# Designing a Minibinder for a Phage-Associated Protein from *Neisseria gonorrhoeae*

The target is a phage-associated protein from *Neisseria gonorrhoeae*, possibly a single domain of it.

Target sequence: MKNAVYAHQIETDLYDGCYISTTTDKEIAKKFATSSGIENGYIYVLNRDLFGQYSIFEYEVEHPENPDEKEVTIRAEDCGCIPEEVIIAKELIEIN

Starting binder, 89 residues: GPESASERYARLRDEIQDALREEGIVDVLYAPGGPAALPPPPDDPVFNLRNLLRQARSSEVLELIREAADVLSDEYPGAAEIRERVRRA

Co-folded model of the target and the binder:
């Protein structure tokens, strides 16, 4: 039980605990944040130039499942929260 | 219909970000909210203007920030502080 629980937590962290999907296309991010126009949502504008300074890694898949989304997957090296210093804006996107 | 204050602010915000990118100050990625590794969103848009002001390096961007703060001032009293910081920068 105890070892299985720890192993499951480790696998969960590797799959989605600290990875964040981002895009270079603001309209694509708005689409995902609002569930294609169904609800208000937020997008975060991240300063990519600071990623090296704050140990944030980028992963671009060579053959992405959906290349039109221009996806860049990121994570902090320690799997922690993205530092506020990296965030230029947290923007409410209203569907009105 | 006429542009609301909210729409006017959003347009100015986008212009500021575009200007910062054109000036080579920032290169950006956009992340939809939701992941736990992203800090929670702010209560109001004045937070965004403070962050944009920290990035500003030109009088053109500073003037756009002042204009955005003017738009926000009726609803968000904290925007007055941003206008003063722009004047002093």
């Amino acid at each position: 039980m105890k070892n299985a629980v720890y192993a499951h937590q480790i696998e969960t962290d590797l799959y989605d605990g600290c990875y964040i999907s981002t895009t270079t296309d603001k309209e694509i991010a708005k689409k995902f944040a609002t569930s294609s126009g169904i609800e208000n949502g937020y997008i975060y504008v991240l300063n990519r130039d600071l990623f090296g300074q704050y140990s944030i890694f980028e992963y671009e898949v060579e053959h992405p499942e959906n290349p039109d989304e221009k996806e860049v997957t990121i994570r902090a090296e320690d799997c922690g929260c993205i530092p506020e210093e990296v965030i230029i804006a947290k923007e409410l996107i209203e569907i009105n | 219909g006429p542009e609301s204050a909210s729409e006017r602010y959003a347009r100015l915000r986008d212009e500021i970000q575009d200007a910062l990118r054109e000036e080579g100050i920032v290169d950006v990625l956009y992340a939809p909210g939701g992941p736990a590794a992203l800090p929670p969103p702010p209560d109001d848009p004045v937070f965004n203007l403070r962050n944009l002001l920290r990035q500003a390096r030109s009088s053109e961007v500073l003037e756009l920030i002042r204009e955005a703060a003017d738009v926000l001032s009726d609803e968000y009293p904290g925007a007055a502080e941003i206008r003063e910081r722009v004047r002093r920068a």

Every structure and every outcome here was computed; no experiment stands behind any of them.

## 1. D14Y/I25R/N51K/L52I

The first variant carried four swaps. D14, on the binder's first helix, formed a salt bridge with the target's K26, though it also sat near the like-charged E91. I25, in the loop after that helix, only grazed the target's D49. On the second helix, the side chain of N51 hydrogen-bonded to the backbone of the target's I87 and I88, and L52 lay against I88.

D14Y/I25R/N51K/L52I: binding was predicted to deteriorate sharply versus the parent, which was kept.

The model could not place this variant reliably, so no new contacts can be described. Tyrosine carries no negative charge to offer K26, which may have hurt, but with four swaps made together the blame cannot be assigned.

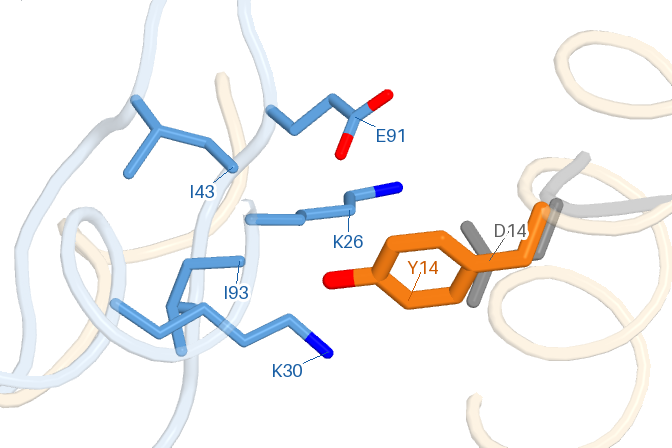
Close-up of D14Y, laid onto the earlier design's pose, with the old side chain in gray, the new one in orange and the target's K26, K30, I43, E91 and I93 in blue. These views use one predicted model apiece and draw its polar contacts as dashes; the text follows the consensus of the predictions, so the two can differ.

## 2. P32S

P32 sits on the binder's first strand. In the parent it nestled against three target residues, A29, F32 and A33, a greasy patch on a helix.

P32S, when placed in the parent, was predicted to shift binding to the target unfavorably. The parent stayed.

S32 still met F32 and A33 but lost A29, which the binder's Y30 now touched instead. The likely reason is that serine is smaller and more polar than proline, and so a poorer match for a hydrophobic patch.

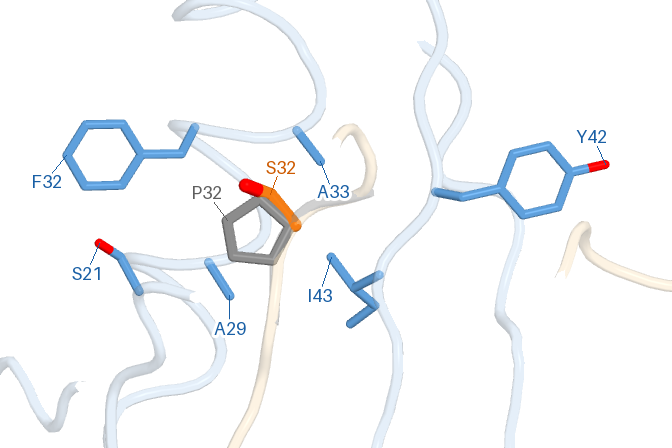
Close-up of P32S, with the target's S21, A29, F32, A33, Y42 and I43.

## 3. F47L

F47, on the binder's second helix, rested its aromatic ring on the target's K90.

Owing to F47L, the complex was predicted to weaken, and the parent was retained.

L47 made no lasting contact with the target. One turn along the helix, N51 also lost its side-chain hydrogen bond to the backbone of I87 and its packing against I88. Leucine is smaller than phenylalanine and has no ring, so it probably left the space beside K90 underfilled.

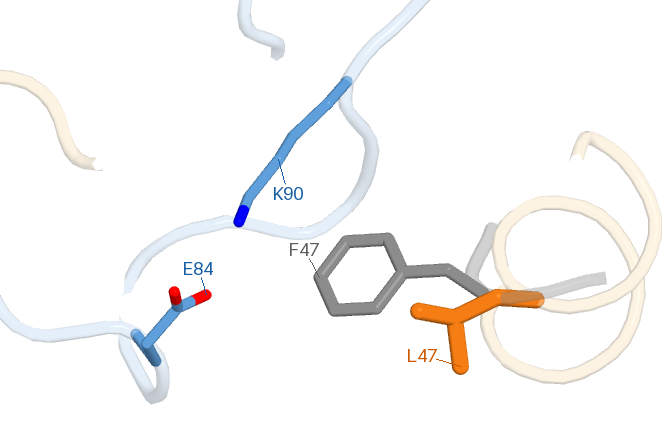
Close-up of F47L, with the target's E84 and K90.

## 4. G33A

G33 lies in the loop just after the binder's first strand. Having no side chain, it met the target only through its backbone, which paired with the backbone of Y42.

G33A: binding was predicted to improve over the parent, so this variant became the new parent.

A33 kept the backbone pairing, and its methyl group now touched Y42. Elsewhere the changes were mixed: the binder's Y30 gained A29 and I43, while V26 lost I88, and P35 and A37 both lost I20. The small added contact with Y42, at no cost to the pairing, is a plausible source of the gain.

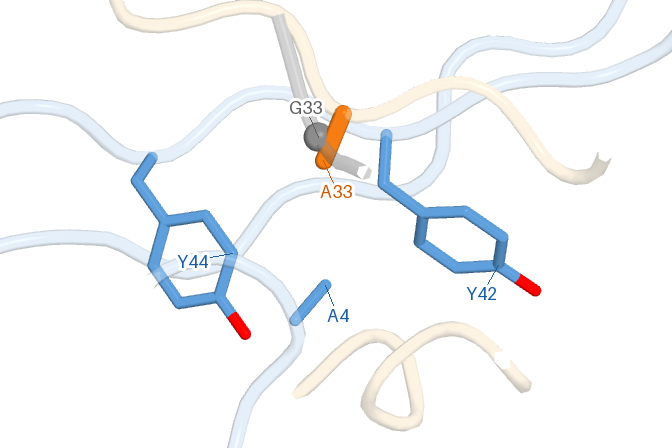
Close-up of G33A, with the target's A4, Y42 and Y44.

## 5. P41L/N48H

Two swaps came next. P41, in the binder's proline-rich loop, touched the target's Y42 and Y44. N48, on the second helix, lay on A89, and its side chain hydrogen-bonded to the backbone of K90.

P41L/N48H, when placed in the parent, was predicted to shift binding to the target unfavorably, and by a large margin. The parent carried on unchanged.

Locally, little looked wrong. L41 reached Y44, E84, I87 and K90, while H48 kept its hydrogen bond and added packing against K90. Some contacts vanished farther away, including a hydrogen bond from the binder's S6 to E94. These contacts do not account for so large a drop, and the two swaps were not separated.

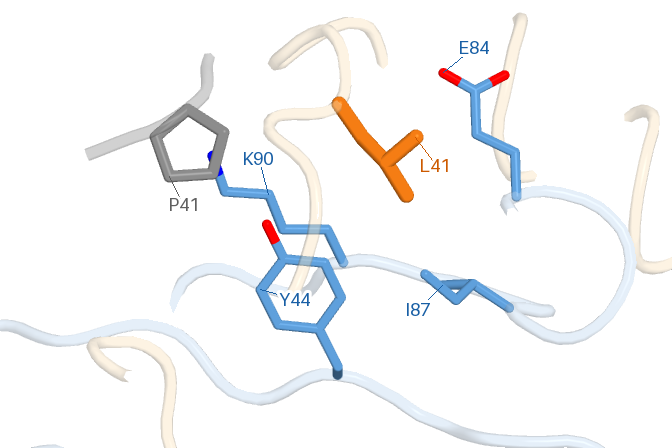
Close-up of P41L, with the old binder laid onto the new pose and the target's Y44, E84, I87 and K90.

## 6. D14E/P41Y/P42W/N51V

This variant had four swaps. D14 formed salt bridges with the target's K26 and K30. P41 touched Y42 and Y44, and its neighbor P42 made only marginal contact with Y42 and K90. N51 packed against I88, and its side chain hydrogen-bonded to that residue's backbone.

Owing to D14E/P41Y/P42W/N51V, the complex was predicted to weaken greatly. The parent was kept.

The whole binder shifted on the target. E14 held K26 but not K30, Y41 moved to N3, W42 lay against E84 and I87, and V51 touched E85. Valine's side chain cannot hydrogen-bond, so the link to I88 was gone. That may have contributed, but no single swap can be held responsible.

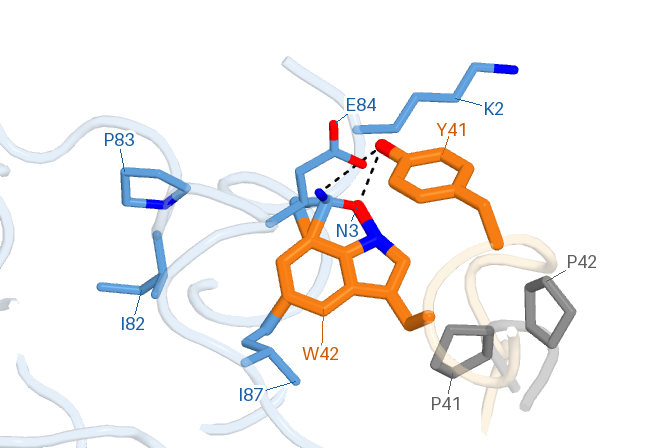
Close-up of P42W and P41Y, with the old binder laid onto the new pose and the target's K2, N3, I82, P83, E84 and I87.

## 7. D44E/F47H/N51Q/Q55M

All four swaps fell on the binder's second helix. D44 paired backbone to backbone with the target's K90. F47 covered I88, A89 and K90. N51 packed against I88 and hydrogen-bonded to its backbone, while Q55 hardly met I88 at all.

D44E/F47H/N51Q/Q55M: binding was predicted to improve over the parent, and this variant replaced it.

The binder again settled differently. E44 lay on A89 and K90, its side chain hydrogen-bonding to the backbone of K90. H47 touched E84 and hydrogen-bonded to the backbone of I87. Q51 stayed on I88 without the hydrogen bond, and M55 now packed there too. Hydrophobic M55 beside an isoleucine is an easy match to understand, though the gain belongs to the group as a whole.

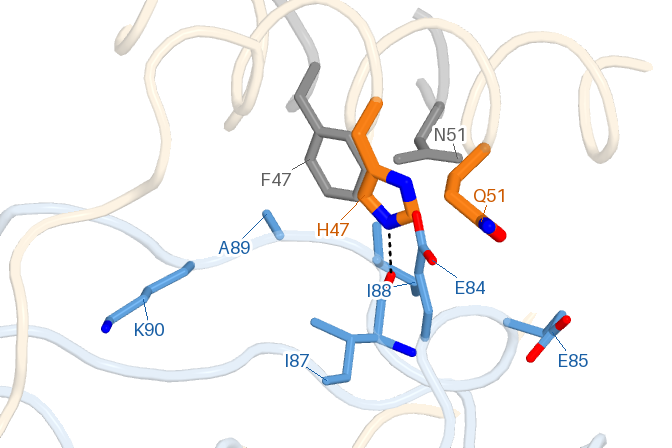
Close-up of F47H and N51Q, with the target's E84, E85, I87, I88, A89 and K90.

## 8. L29K

L29, in the middle of the binder's first strand, was surrounded by the target's T22, T24, R48, F51 and V72. Its backbone paired with that of L46.

L29K, when placed in the parent, was predicted to shift binding to the target unfavorably, again by a large margin. The parent remained.

K29 kept all those neighbors and the backbone pairing, and it even formed a salt bridge with E58. It also brought a positive charge close to R48, and on the second helix E44 and H47 lost their hydrogen bonds. Probably the new salt bridge did not repay the cost of crowding a charge in beside R48 and hydrophobic neighbors.

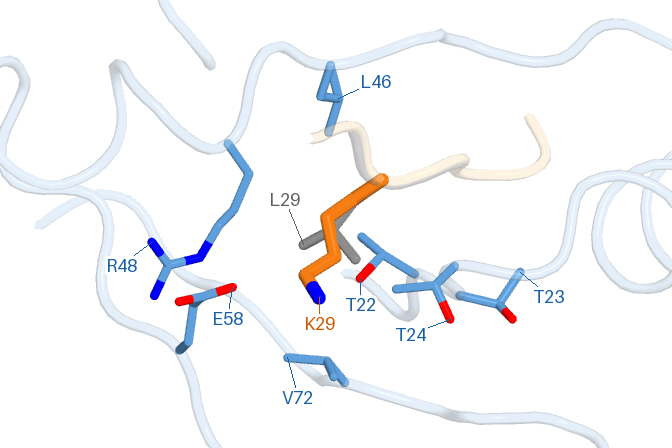
Close-up of L29K, with the target's T22, T23, T24, L46, R48, E58 and V72.

## 9. E44Q

E44, near the start of the second helix, touched the target's A89 and K90, and its side chain hydrogen-bonded to the backbone of K90.

Owing to E44Q, the complex was predicted to weaken greatly, so the parent held its place.

Q44 touched only K90, and the hydrogen bond was gone. Glutamine is nearly the same size as glutamate but uncharged. The likely loss is therefore the negative charge next to a positively charged lysine.

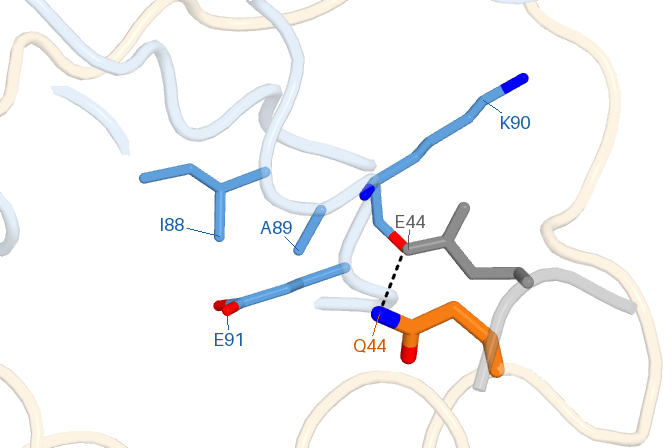
Close-up of E44Q, with the target's I88, A89, K90 and E91.

## 10. N48I

N48 lay on the target's A89, and in this parent its side chain hydrogen-bonded to the backbone of I88.

N48I: binding was predicted to hold steady versus the parent, which was not replaced.

I48 stayed on A89 but could no longer make the hydrogen bond. S6 regained its bond to E94, while E44 lost its bond to the backbone of K90. A more hydrophobic side chain against alanine may have offset the missing polar link.

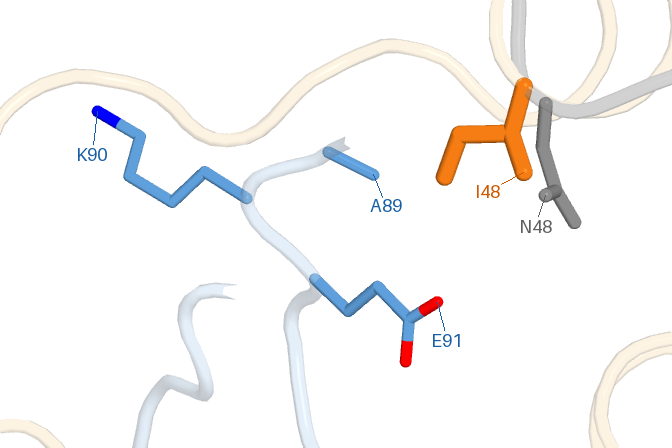
Close-up of N48I, with the old binder laid onto the new pose and the target's A89, K90 and E91.

## 11. P41I/L52F

In this parent, P41 had no lasting contact with the target, and L52, on the second helix, only brushed I88.

P41I/L52F, when placed in the parent, was predicted to shift binding to the target favorably. It became the new parent.

I41 now packed against E84 and K90, and F52 covered I88 and A89. Elsewhere, R13 gained a side-chain hydrogen bond to the backbone of L92 and V26 returned to I88, while D27 gave up a salt bridge with R48. Two larger hydrophobic side chains filling thinly covered spots would fit the gain, but their shares are unknown.

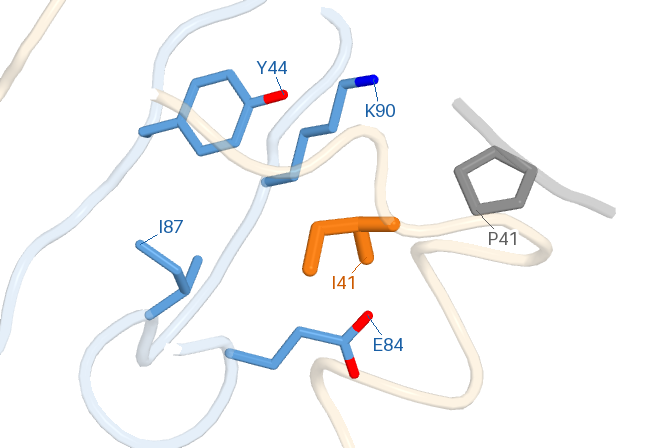
Close-up of P41I, with the old binder laid onto the new pose and the target's Y44, E84, I87 and K90.

## 12. L38A

L38, in the loop ahead of the prolines, packed against the target's I20 and Y44.

Owing to L38A, the complex was predicted to weaken, and the parent stayed in place.

A38 touched only Y42. Contacts farther off also went, among them R13 with L92 and V26 with I88. Alanine is probably too short to cover the hydrophobic surface that leucine had reached.

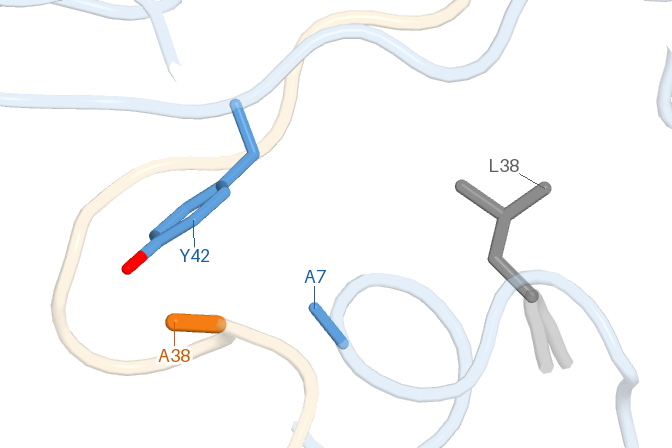
Close-up of L38A, with the old binder laid onto the new pose and the target's A7 and Y42.

## 13. R54G

R54, on the second helix, sat at the edge of the interface and made only slight contact with the target's E85.

R54G: binding was predicted to hold steady versus the parent, which was carried on.

G54 made no lasting contact. With so little there to begin with, removing the side chain probably cost little.

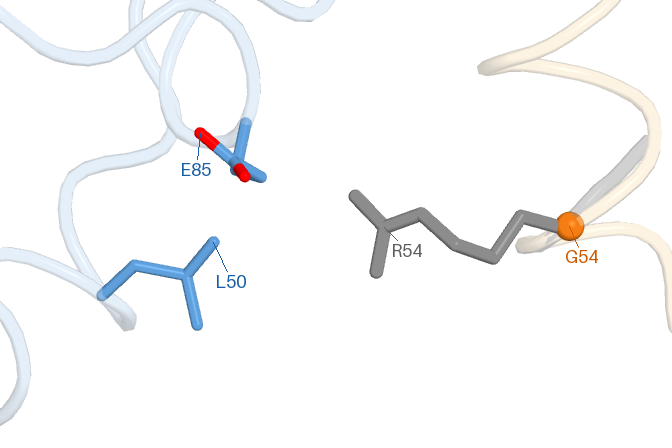
Close-up of R54G, with the target's L50 and E85.

## 14. A37G/H47F

A37, in the loop, touched the target's I20 and paired backbone to backbone with I82. H47, on the second helix, touched E84 and hydrogen-bonded to the backbone of I87.

A37G/H47F, when placed in the parent, was predicted to shift binding to the target unfavorably. The parent was kept.

F47 gained ground, covering E84, I87 and K90, but G37 lost both of its contacts. V26, A31 and P35 each lost one as well. The missing loop contacts may outweigh the phenylalanine's gains, though this pair alone cannot show it.

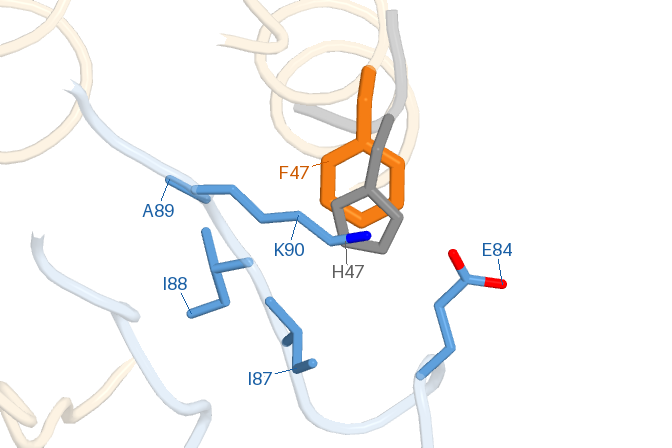
Close-up of H47F, with the target's E84, I87, I88, A89 and K90.

## 15. A37G

Here the glycine swap stood alone, with H47 left in place. A37 again started out touching I20 and pairing with the backbone of I82.

Owing to A37G, the complex was predicted to weaken, and the parent survived.

G37 lost both contacts, just as it had alongside H47F, so the glycine is enough by itself to do harm. Glycine has no side chain to lay on I20, and its flexibility may make the loop harder to hold against I82.

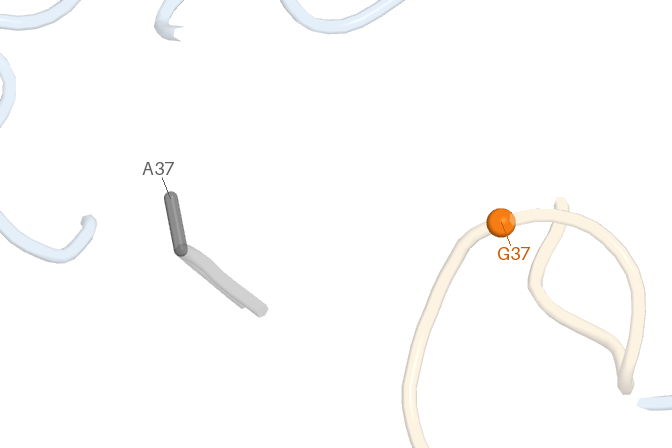
Close-up of A37G, with the old binder laid onto the new pose and no target residue near enough to be drawn.

## 16. A33E

A33, the alanine gained earlier, touched the target's Y42 and Y44 while its backbone paired with Y42.

A33E: binding was predicted to hold steady versus the parent, which was not replaced.

E33 kept all of this and added a salt bridge with K90, while P32 lost its contact with A29. The opposite charges suit each other, but the new pairing brought no predicted net gain.

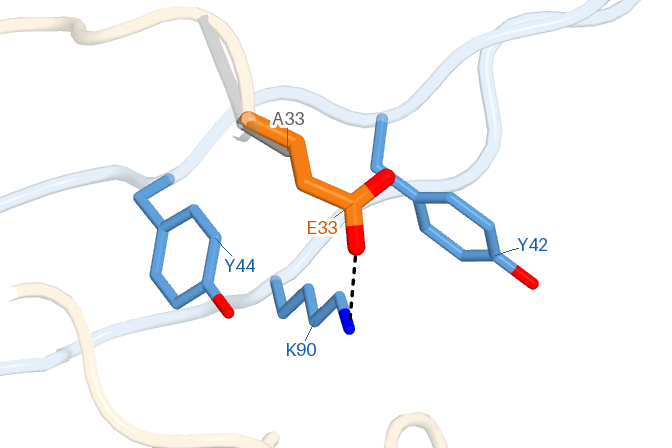
Close-up of A33E, with the target's Y42, Y44 and K90.

## 17. A37I

The last variant returned to A37, with its contact on I20 and its backbone pairing with I82.

A37I, when placed in the parent, was predicted to leave binding to the target where it was. The parent stood.

I37 kept both contacts and also reached C18. L38 gained I82, but P32 lost A29. A larger hydrophobic side chain evidently fits here, though its extra reach may have been offset elsewhere.

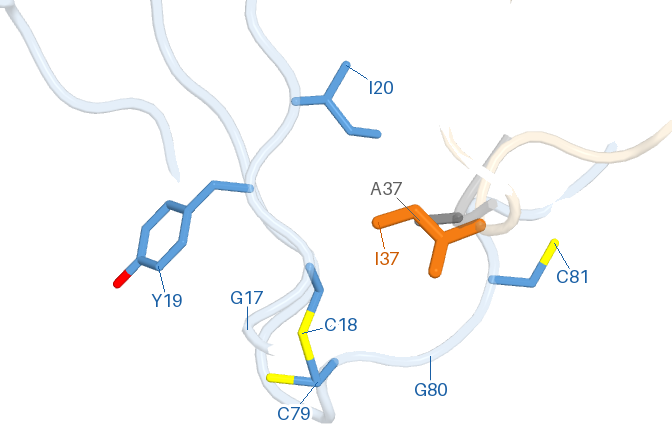
Close-up of A37I, with the target's G17, C18, Y19, I20, C79, G80 and C81.

## The best design

The best design was the P41I/L52F variant, which also carried G33A and D44E/F47H/N51Q/Q55M. It was predicted to bind far better than the starting binder.

Final binder sequence: GPESASERYARLRDEIQDALREEGIVDVLYAPAGPAALPPIPDEPVHNLRQFLRMARSSEVLELIREAADVLSDEYPGAAEIRERVRRA

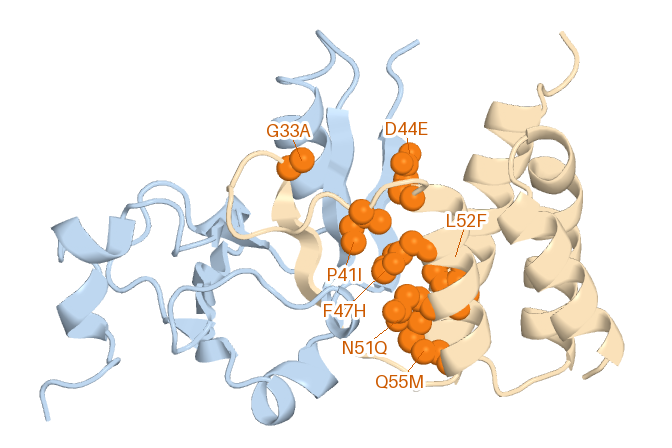
The whole final complex, with the target in pale blue, the binder in pale orange and the side chains that differ from the start as orange spheres.

## What this target wants from a binder

The predictions favor a binder that lines its first strand and the following loop with compact hydrophobic side chains. Position 29 needs leucine among T22, T24, F51 and V72; lysine beside R48 is to be avoided. Position 32 favors proline over serine against A29, F32 and A33. At position 33, alanine was favored over glycine, and glutamate was tolerated. Position 37 accepts alanine or isoleucine near I20, but not glycine. Position 38 wants leucine's reach rather than alanine's.

The second helix meets the target's stretch from E84 to A89 and K90. Position 44 calls for glutamate beside K90, and its uncharged look-alike was strongly disfavored. Position 48 accepts asparagine or isoleucine on A89. At position 47, leucine was a poor replacement for phenylalanine; histidine arrived in a favorable group, so its own worth is unproven. The same caution covers glutamine at 51, methionine at 55, and the pair of isoleucine at 41 and phenylalanine at 52. Position 54 appears free to vary.

On the first helix, D14 faces K26 with a fitting opposite charge. Both variants that changed it did badly, but always alongside other swaps, so keeping it is prudent rather than proven.